A lone tyrosine sits midway along a strand of the binding site on the target, a PqqD family protein from an Acidobacteriota bacterium. The starting design is an 85-residue minibinder. However plausible they look, all structures and binding effects here are computed, not measured.

Target: MYMQRQGLSTGEDQNAYRRSSAVVSRHISGETLVVPIRGKVGDLASIYSFNETGSVLWAALEHPASLESLTSLLCQSFDVGWDDARRDAQAFVQEIKSAGLLTAA

Starting binder: RRLLEEDGRIVVVLTYEDEDGEYELVLYAEEAVPGVRRLPLMKYEEVEEEIEELEEEGVPVIYPALSPEDPEDELVDKIAEELLQ

Structure prediction before any mutation:
């Protein structure tokens, strides 16, 4: 089992991520709003909103998670196939990582 | 609702006041990836014409009722209520 996983995983699939502690977030009606912590409102920054899919992924990232585990979670949580779930999970992780909302675990 | 559907664009206009004066600040979503809206905080006067064009295209423009004394956590809650209703 574990030897086969090592041989089949890409570097991106093996990376683990967790959400940054430098944000405030609220989960309402299946969606999420995330605000990076800053000194004043007058400091220009970006706020992020996640739909139901992103909210599920964001909640899971409270603990370290890999792209593979996030993809599996989407398949368990929604009526989607693996390839579509992986594409969405990968795009989500790449977007919020570049925004500084994730850290490597 | 399907994972592969992209969220629509939205504009949120905030009026905020601090010790330096009163500001109209804009959050508008631009499509980034499915399930994620990025809402840059910009000055309304810098993007007013762009907002008018977006409104003509049918993008919703929302003006939440906010208090300049709101703490950041309460501000997040109020913005979330307007965006996620």
């Amino acid at each position: 089992m574990y030897m086969q996983r090592q041989g089949l995983s890409t570097g991106e699939d093996q990376n683990a991520y967790r959400r940054s502690s430098a944000v405030v977030s609220r989960h309402i009606s299946g969606e999420t709003l995330v605000v990076p912590i800053r000194g004043k409102v007058g400091d220009l920054a970006s706020i992020y909103s996640f739909n139901e899919t992103g909210s599920v992924l964001w909640a899971a990232l409270e603990h370290p998670a890999s792209l593979e585990s996030l993809t599996s979670l989407l398949c368990q949580s929604f009526d989607v196939g693996w390839d579509d779930a992986r594409r969405d999970a990968q795009a989500f992780v790449q977007e919020i990582k570049s925004a500084g909302l994730l850290t490597a675990a | 609702r399907r994972l592969l559907e992209e969220d629509g664009r939205i504009v949120v206009v905030l009026t905020y006041e601090d010790e330096d004066g009163e500001y109209e600040l804009v959050l508008y979503a631009e499509e980034a990836v499915p399930g994620v809206r990025r809402l840059p905080l910009m000055k309304y006067e810098e993007v007013e014409e762009e907002i008018e064009e977006l409104e003509e295209e049918g993008v919703p423009v929302i003006y939440p009722a906010l208090s300049p004394e709101d703490p950041e956590d309460e501000l997040v809650d109020k913005i979330a209520e307007e965006l996620l209703q």

The binder's third strand pairs with target I47 to S49, the stretch holding that tyrosine, Y48. Its second helix lies across target V24, R26, L33 and V35. Below, residues belong to the binder unless marked as the target's.

Candidate 1 combines D7G, in a loop without steady target contact, with P40E, where the third-strand proline grazes target A45 and S46. The predicted effect is neutral, so the starting design remains the current lead. The binder shifts, but neither new residue engages the target.

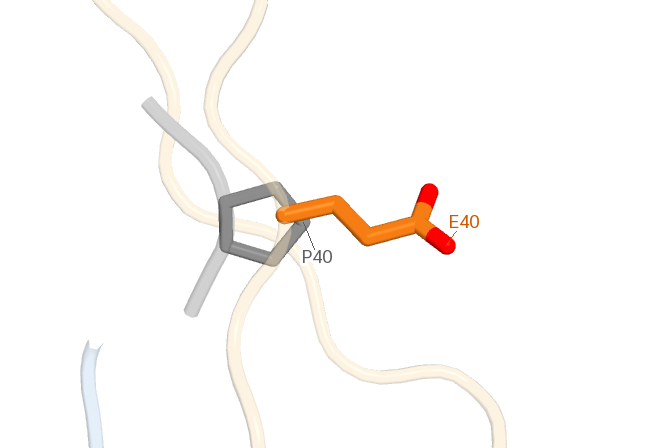
P40E, with the old binder overlaid on the new pose, old side chain gray and new orange; target residues, blue in close-ups, are too distant to appear. Here and below, any dashes link polar atoms that lie close in one sampled model; a bond that most other predictions lack is treated as absent in the text.

Candidate 2 carries V36Y, L41M and D73V. On the third strand, V36 rests against target F50 and F92, and L41 against target L44; helical D73 skims target V24 and R26. The predicted effect is negative, and no reliable binding mode emerges. Tyrosine may be too large for the valine's niche.

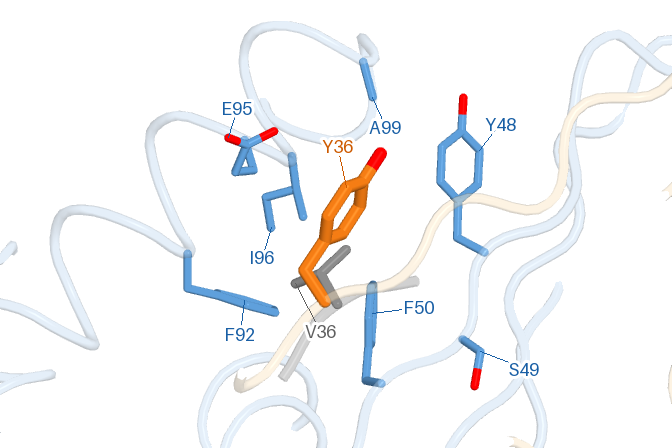
V36Y beside target Y48, F50, F92 and E95.

Candidate 3 tries V36S with V33F, I51E and D77E. V33 lies against target E95, D77 forms a salt bridge with target R26, and I51 is outside the interface. Here the predicted effect is negative, with the binder's placement uncertain. Small, polar serine probably covers the target's phenylalanines poorly, though the other mutations could contribute.

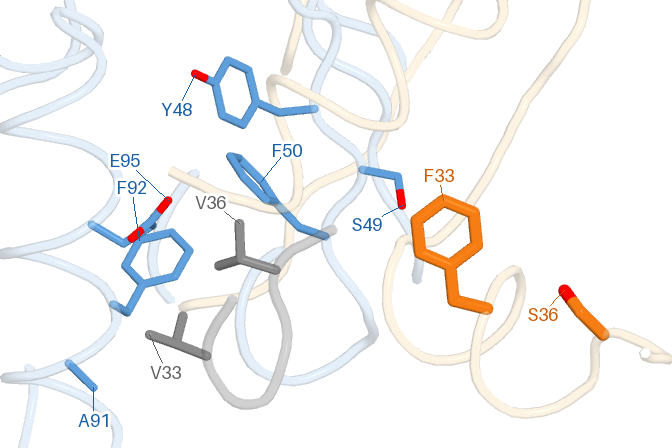
V36S and V33F, overlaid on the earlier pose, near target F50, F92 and E95.

Candidate 4 makes V33T, R37N, L41I and E72L. V33 and L41 meet target E95 and L44, R37 pairs its backbone with target S49, and helical E72 has no steady partner. The mutations are predicted to be neutral overall. N37 adds a hydrogen bond to target S49, I41 spreads over target L44 to S46, and L72 reaches target V41, yet these additions bring no clear gain.

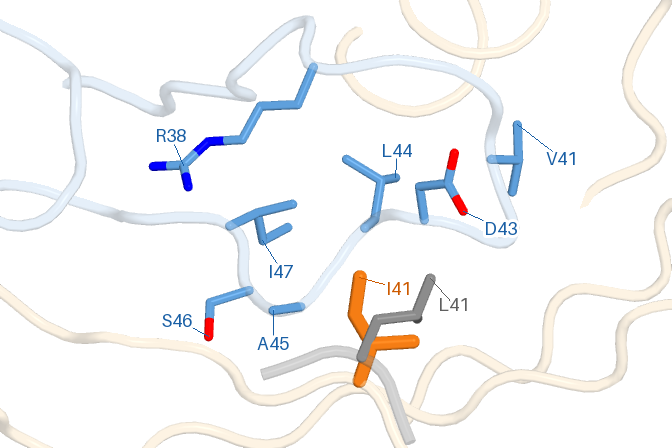
L41I among target L44, A45, S46 and I47.

Candidate 5 introduces R37Y, D77W and A80M, replacing residues that contact target S49, R26 and L33, respectively. Their predicted effect is negative, leaving no convincing complex. Losing the salt bridge while adding bulk may unseat the helix.

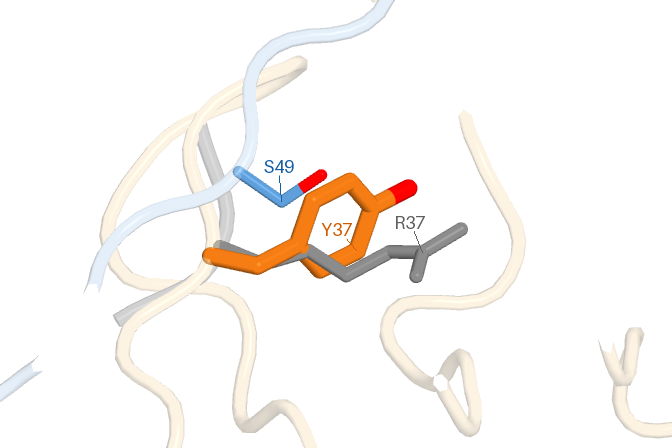
R37Y next to target S49.

Candidate 6 comprises L3H, P40A, L83I and L84R. Loop residue L3 sits against target T53, F78 and V80, and helical L84 against target E31; P40 and L83 make only glancing contact. The predicted effect is negative. The binder has no dependable placement, perhaps because two leucines give way to polar side chains.

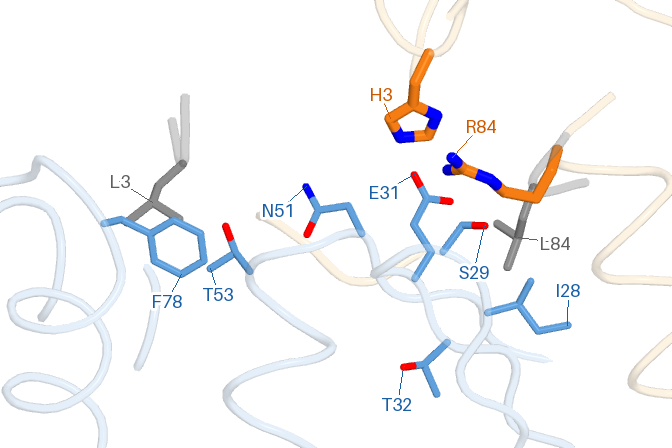
L3H and L84R, overlaid on the earlier pose, near target I28, E31, T53 and F78.

Candidate 7 joins Y23Q, at a second-strand position without steady contact, to P40E and L41R. The outgoing leucine leans on target L44 and pairs its backbone with target A45. The predicted effect is strongly positive, and this becomes the current lead. R41 hydrogen-bonds to the backbone of target G42 and L44, and in the shifted pose P68 and D70 form backbone bonds with the same target loop. Securing that loop plausibly explains the gain, although the arginine is not tested alone.

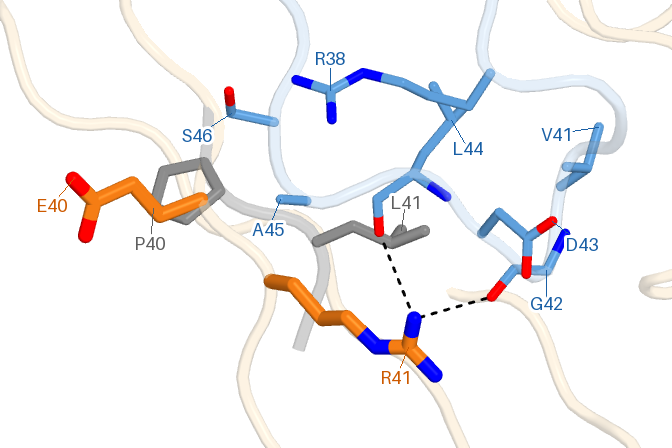
L41R and P40E beside target V41, G42, L44 and A45.

Candidate 8 applies L4M, R37K, D70S and E72D. In the current lead, L4 touches target N51, R37 and D70 bond to target S49 and V41, and E72 bonds to the backbone of target R38 to K40. A strongly negative predicted effect follows, with no trustworthy pose. Aspartate, one carbon shorter than glutamate, may fail to reach the target loop.

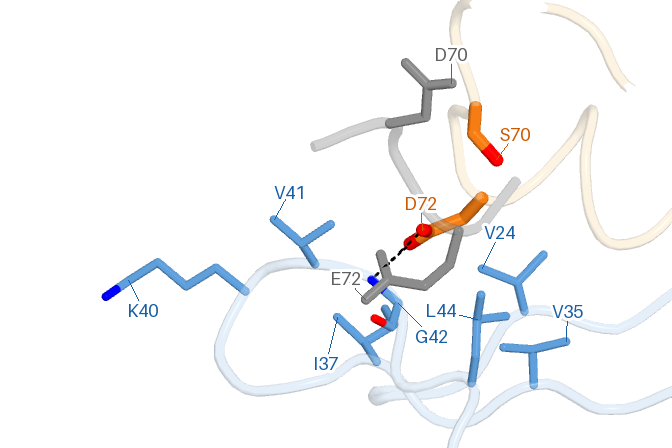
E72D and D70S near target V35, I37, K40 and V41.

Candidate 9 has L27F, A32V and R37F, at strand positions contacting target I47, E95 and S49. The predicted effect is strongly negative. Each keeps its partner, but the binder moves, breaking the bonds from P68 to target V41 and G42 and from R41 to target L44. The harm may therefore be indirect.

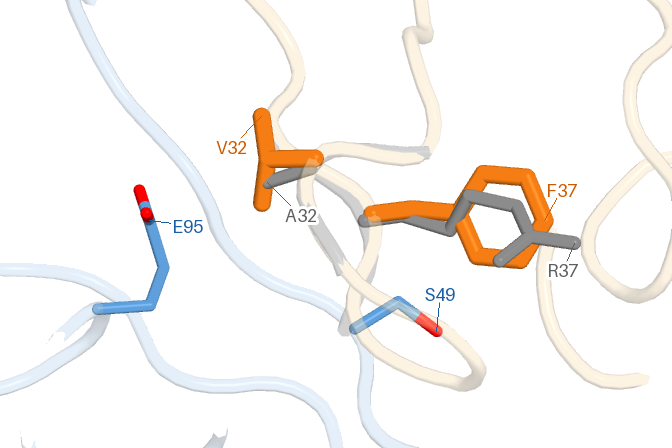
R37F and A32V with target S49 and E95.

Candidate 10 groups R37F with L39F and E72V. R37 and L39 pair with target S49 and I47, while E72 grips the target loop. Together they have a negative predicted effect. Both phenylalanines preserve the pairing, but V72 only brushes target G39, and R41 loses bonds to target L44 and A45. Valine's side chain cannot hydrogen-bond, which likely loosens the grip.

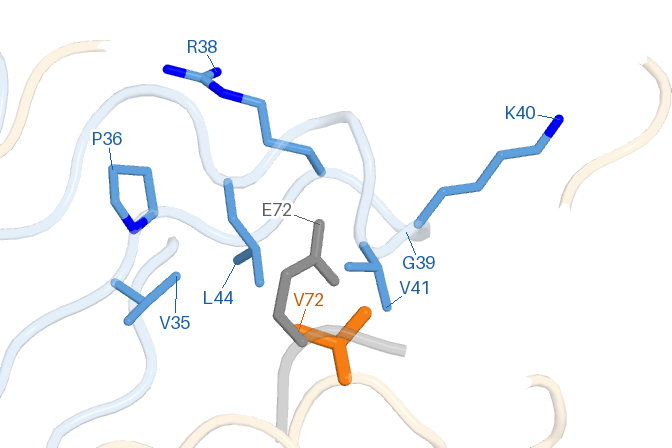
E72V facing target V35, R38, G39 and K40.

Candidate 11 tests L39F, P68S, I79L and L84F. L39 rests on target I47, P68 bonds to target V41 and G42, and helical I79 and L84 touch target L33 and I28. The predicted effect is positive, and all four mutations enter the current lead. F39 adds target Y48, L79 keeps target L33, and F84 spans target I28, E31, T32, L33 and S49. Broader aromatic packing seems to outweigh the hydrogen bonds lost at positions 41 and 68.

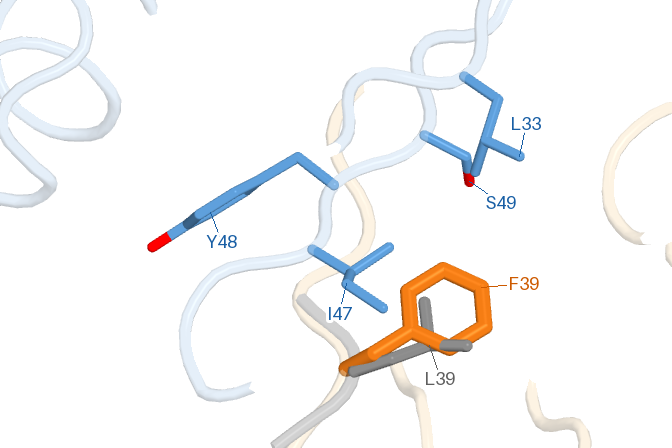
L39F with target L33, I47, Y48 and S49.

Candidate 12 pairs A32V, beside target E95, with V76A, where the helical valine contacts target V24, R26, L33 and V35. With a positive predicted effect, it becomes the current lead. A76 retains only target V24 and V35, but F39 now reaches target L33 and R37 forms a salt bridge with target E31. A smaller residue may let the helix settle, though V32, still against target E95, could share the credit.

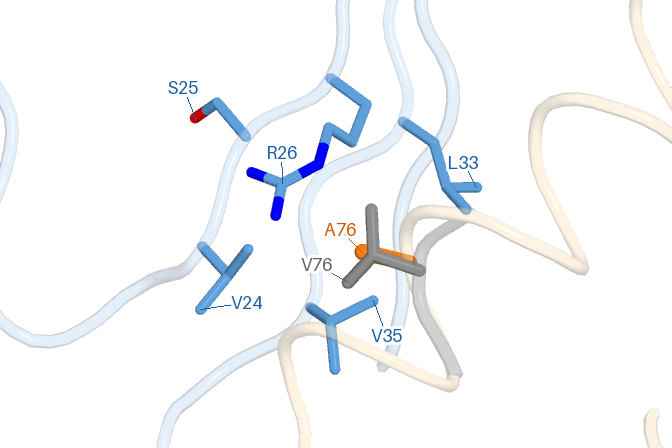
V76A over target V24, R26, L33 and V35.

Candidate 13 alters the second helix through D73T, D77I, L83N and F84W. D73 and L83 are marginal contacts, D77 pairs with target R26, and F84 covers the patch around target L33. The predicted effect is strongly negative. The binder shifts and none of the new residues holds a contact, suggesting that the salt bridge, the phenylalanine's fit or both anchor this helix.

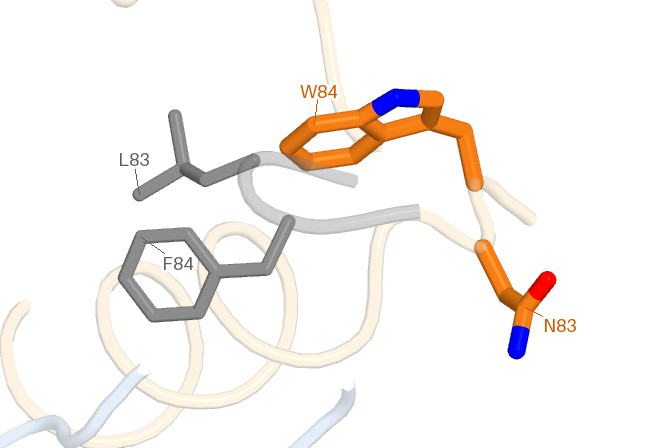
F84W and L83N, with the old binder overlaid on the new pose and no target residue near enough to draw.

Candidate 14 brings L4G, L75F, A76N and L79F. L4 now lacks a steady partner, L75 skims target R38, A76 faces target V24 and V35, and L79 meets target L33. The result is a large negative predicted effect. In an altered pose, F75 finds target R26 and F79 adds target V35, but N76 disengages and S68 and D70 release target R38. Larger side chains probably displace the helix.

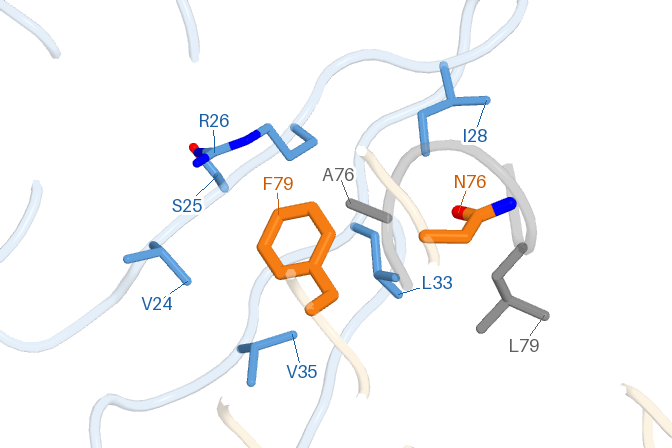
L79F and A76N, with the old binder overlaid on the new pose, near target V24, R26, L33 and V35.

Candidate 15 contains R2H, away from the interface, with F39A and F84L, whose outgoing rings both touch target L33 and S49. Its predicted effect is strongly negative. A39 keeps only target I47, L84 has no steady contact, and the binder moves. Strand pairing apparently cannot make up for the lost packing.

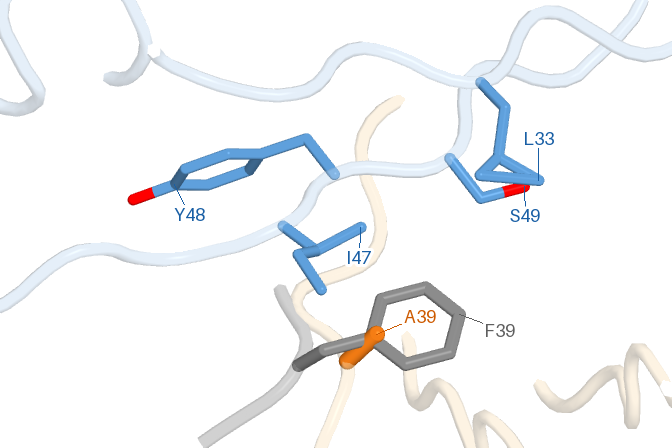
F39A opposite target L33, I47, Y48 and S49.

Candidate 16 makes R38F, D73N, A80I and L83D. Binder R38 lies on target S46 and Y48 and pairs with target E95; A80 meets target I28 and L33, while the other two are peripheral. The predicted effect is strongly negative, and the complex is poorly defined. A lost salt bridge and crowding beneath the helix are both plausible causes.

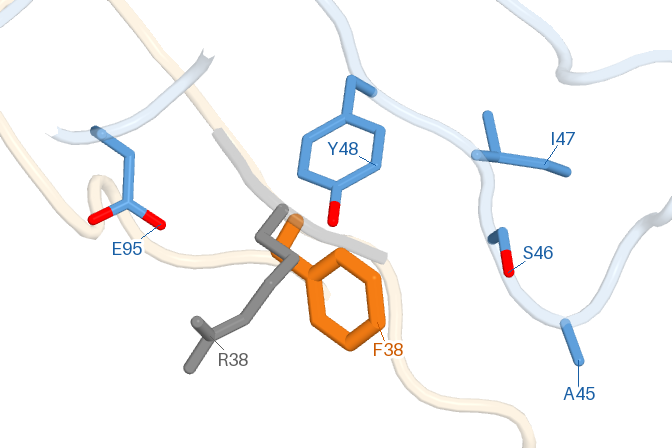
Binder R38F near target S46, Y48 and E95.

Candidate 17 combines P34Y, V36Y, F39V and Q85Y. Loop residue P34 touches target D88, V36 and F39 both contact target Y48, and Q85 grazes target I28. The predicted effect proves strongly negative, with no credible docking. As in candidate 2, tyrosine may overfill position 36, and valine at 39 likely gives up packing.

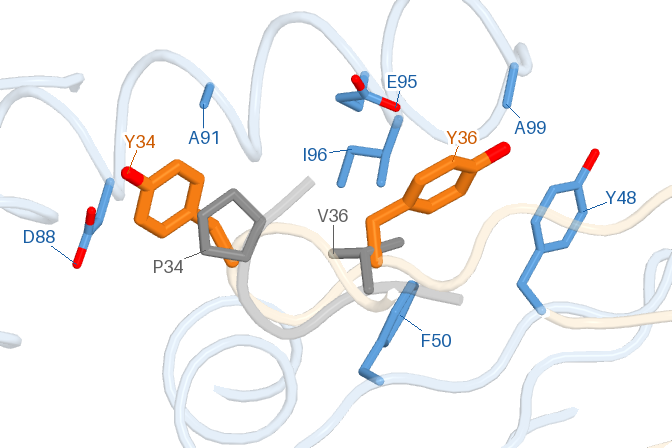
V36Y and P34Y beside target Y48, F50, D88 and E95.

The best design is candidate 12, predicted to be far better than the start. It carries Y23Q, A32V, L39F, P40E, L41R, P68S, V76A, I79L and L84F.

Final binder: RRLLEEDGRIVVVLTYEDEDGEQELVLYAEEVVPGVRRFERMKYEEVEEEIEELEEEGVPVIYPALSSEDPEDELADKLAEELFQ

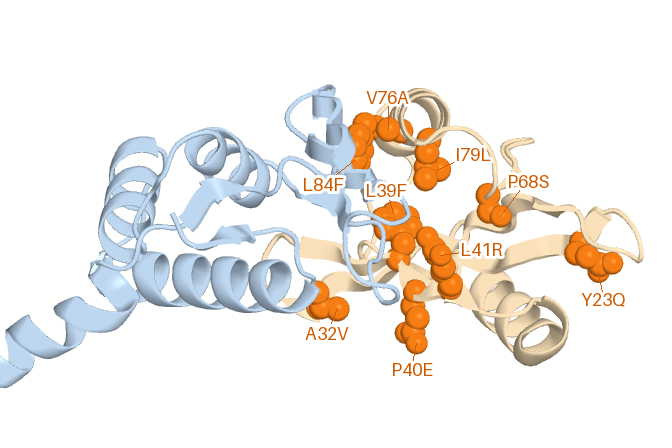
The final complex, target pale blue and binder pale orange, with side chains that differ from the start as orange spheres.

The predictions favor a binder strand paired with target I47 to S49. Along it, they favor valine at 36 against target F50 and F92, arginines at 37 and 38 for target E31 and E95, and phenylalanine at 39 between target L33 and Y48. Arginine at 41 accompanies the largest gain, but its contacts do not persist in the final model.

On the helix, the favored pattern is glutamate at 72 for the loop around target R38, alanines at 76 and 80, aspartate at 77 for target R26, and leucine at 79 with phenylalanine at 84 over target L33. Since the mutations come in groups, these preferences are inferences. The predictions argue against tyrosine or serine at 36, small residues at 39, removing the salt-bridging charges, and adding bulk where the middle of the helix meets the target.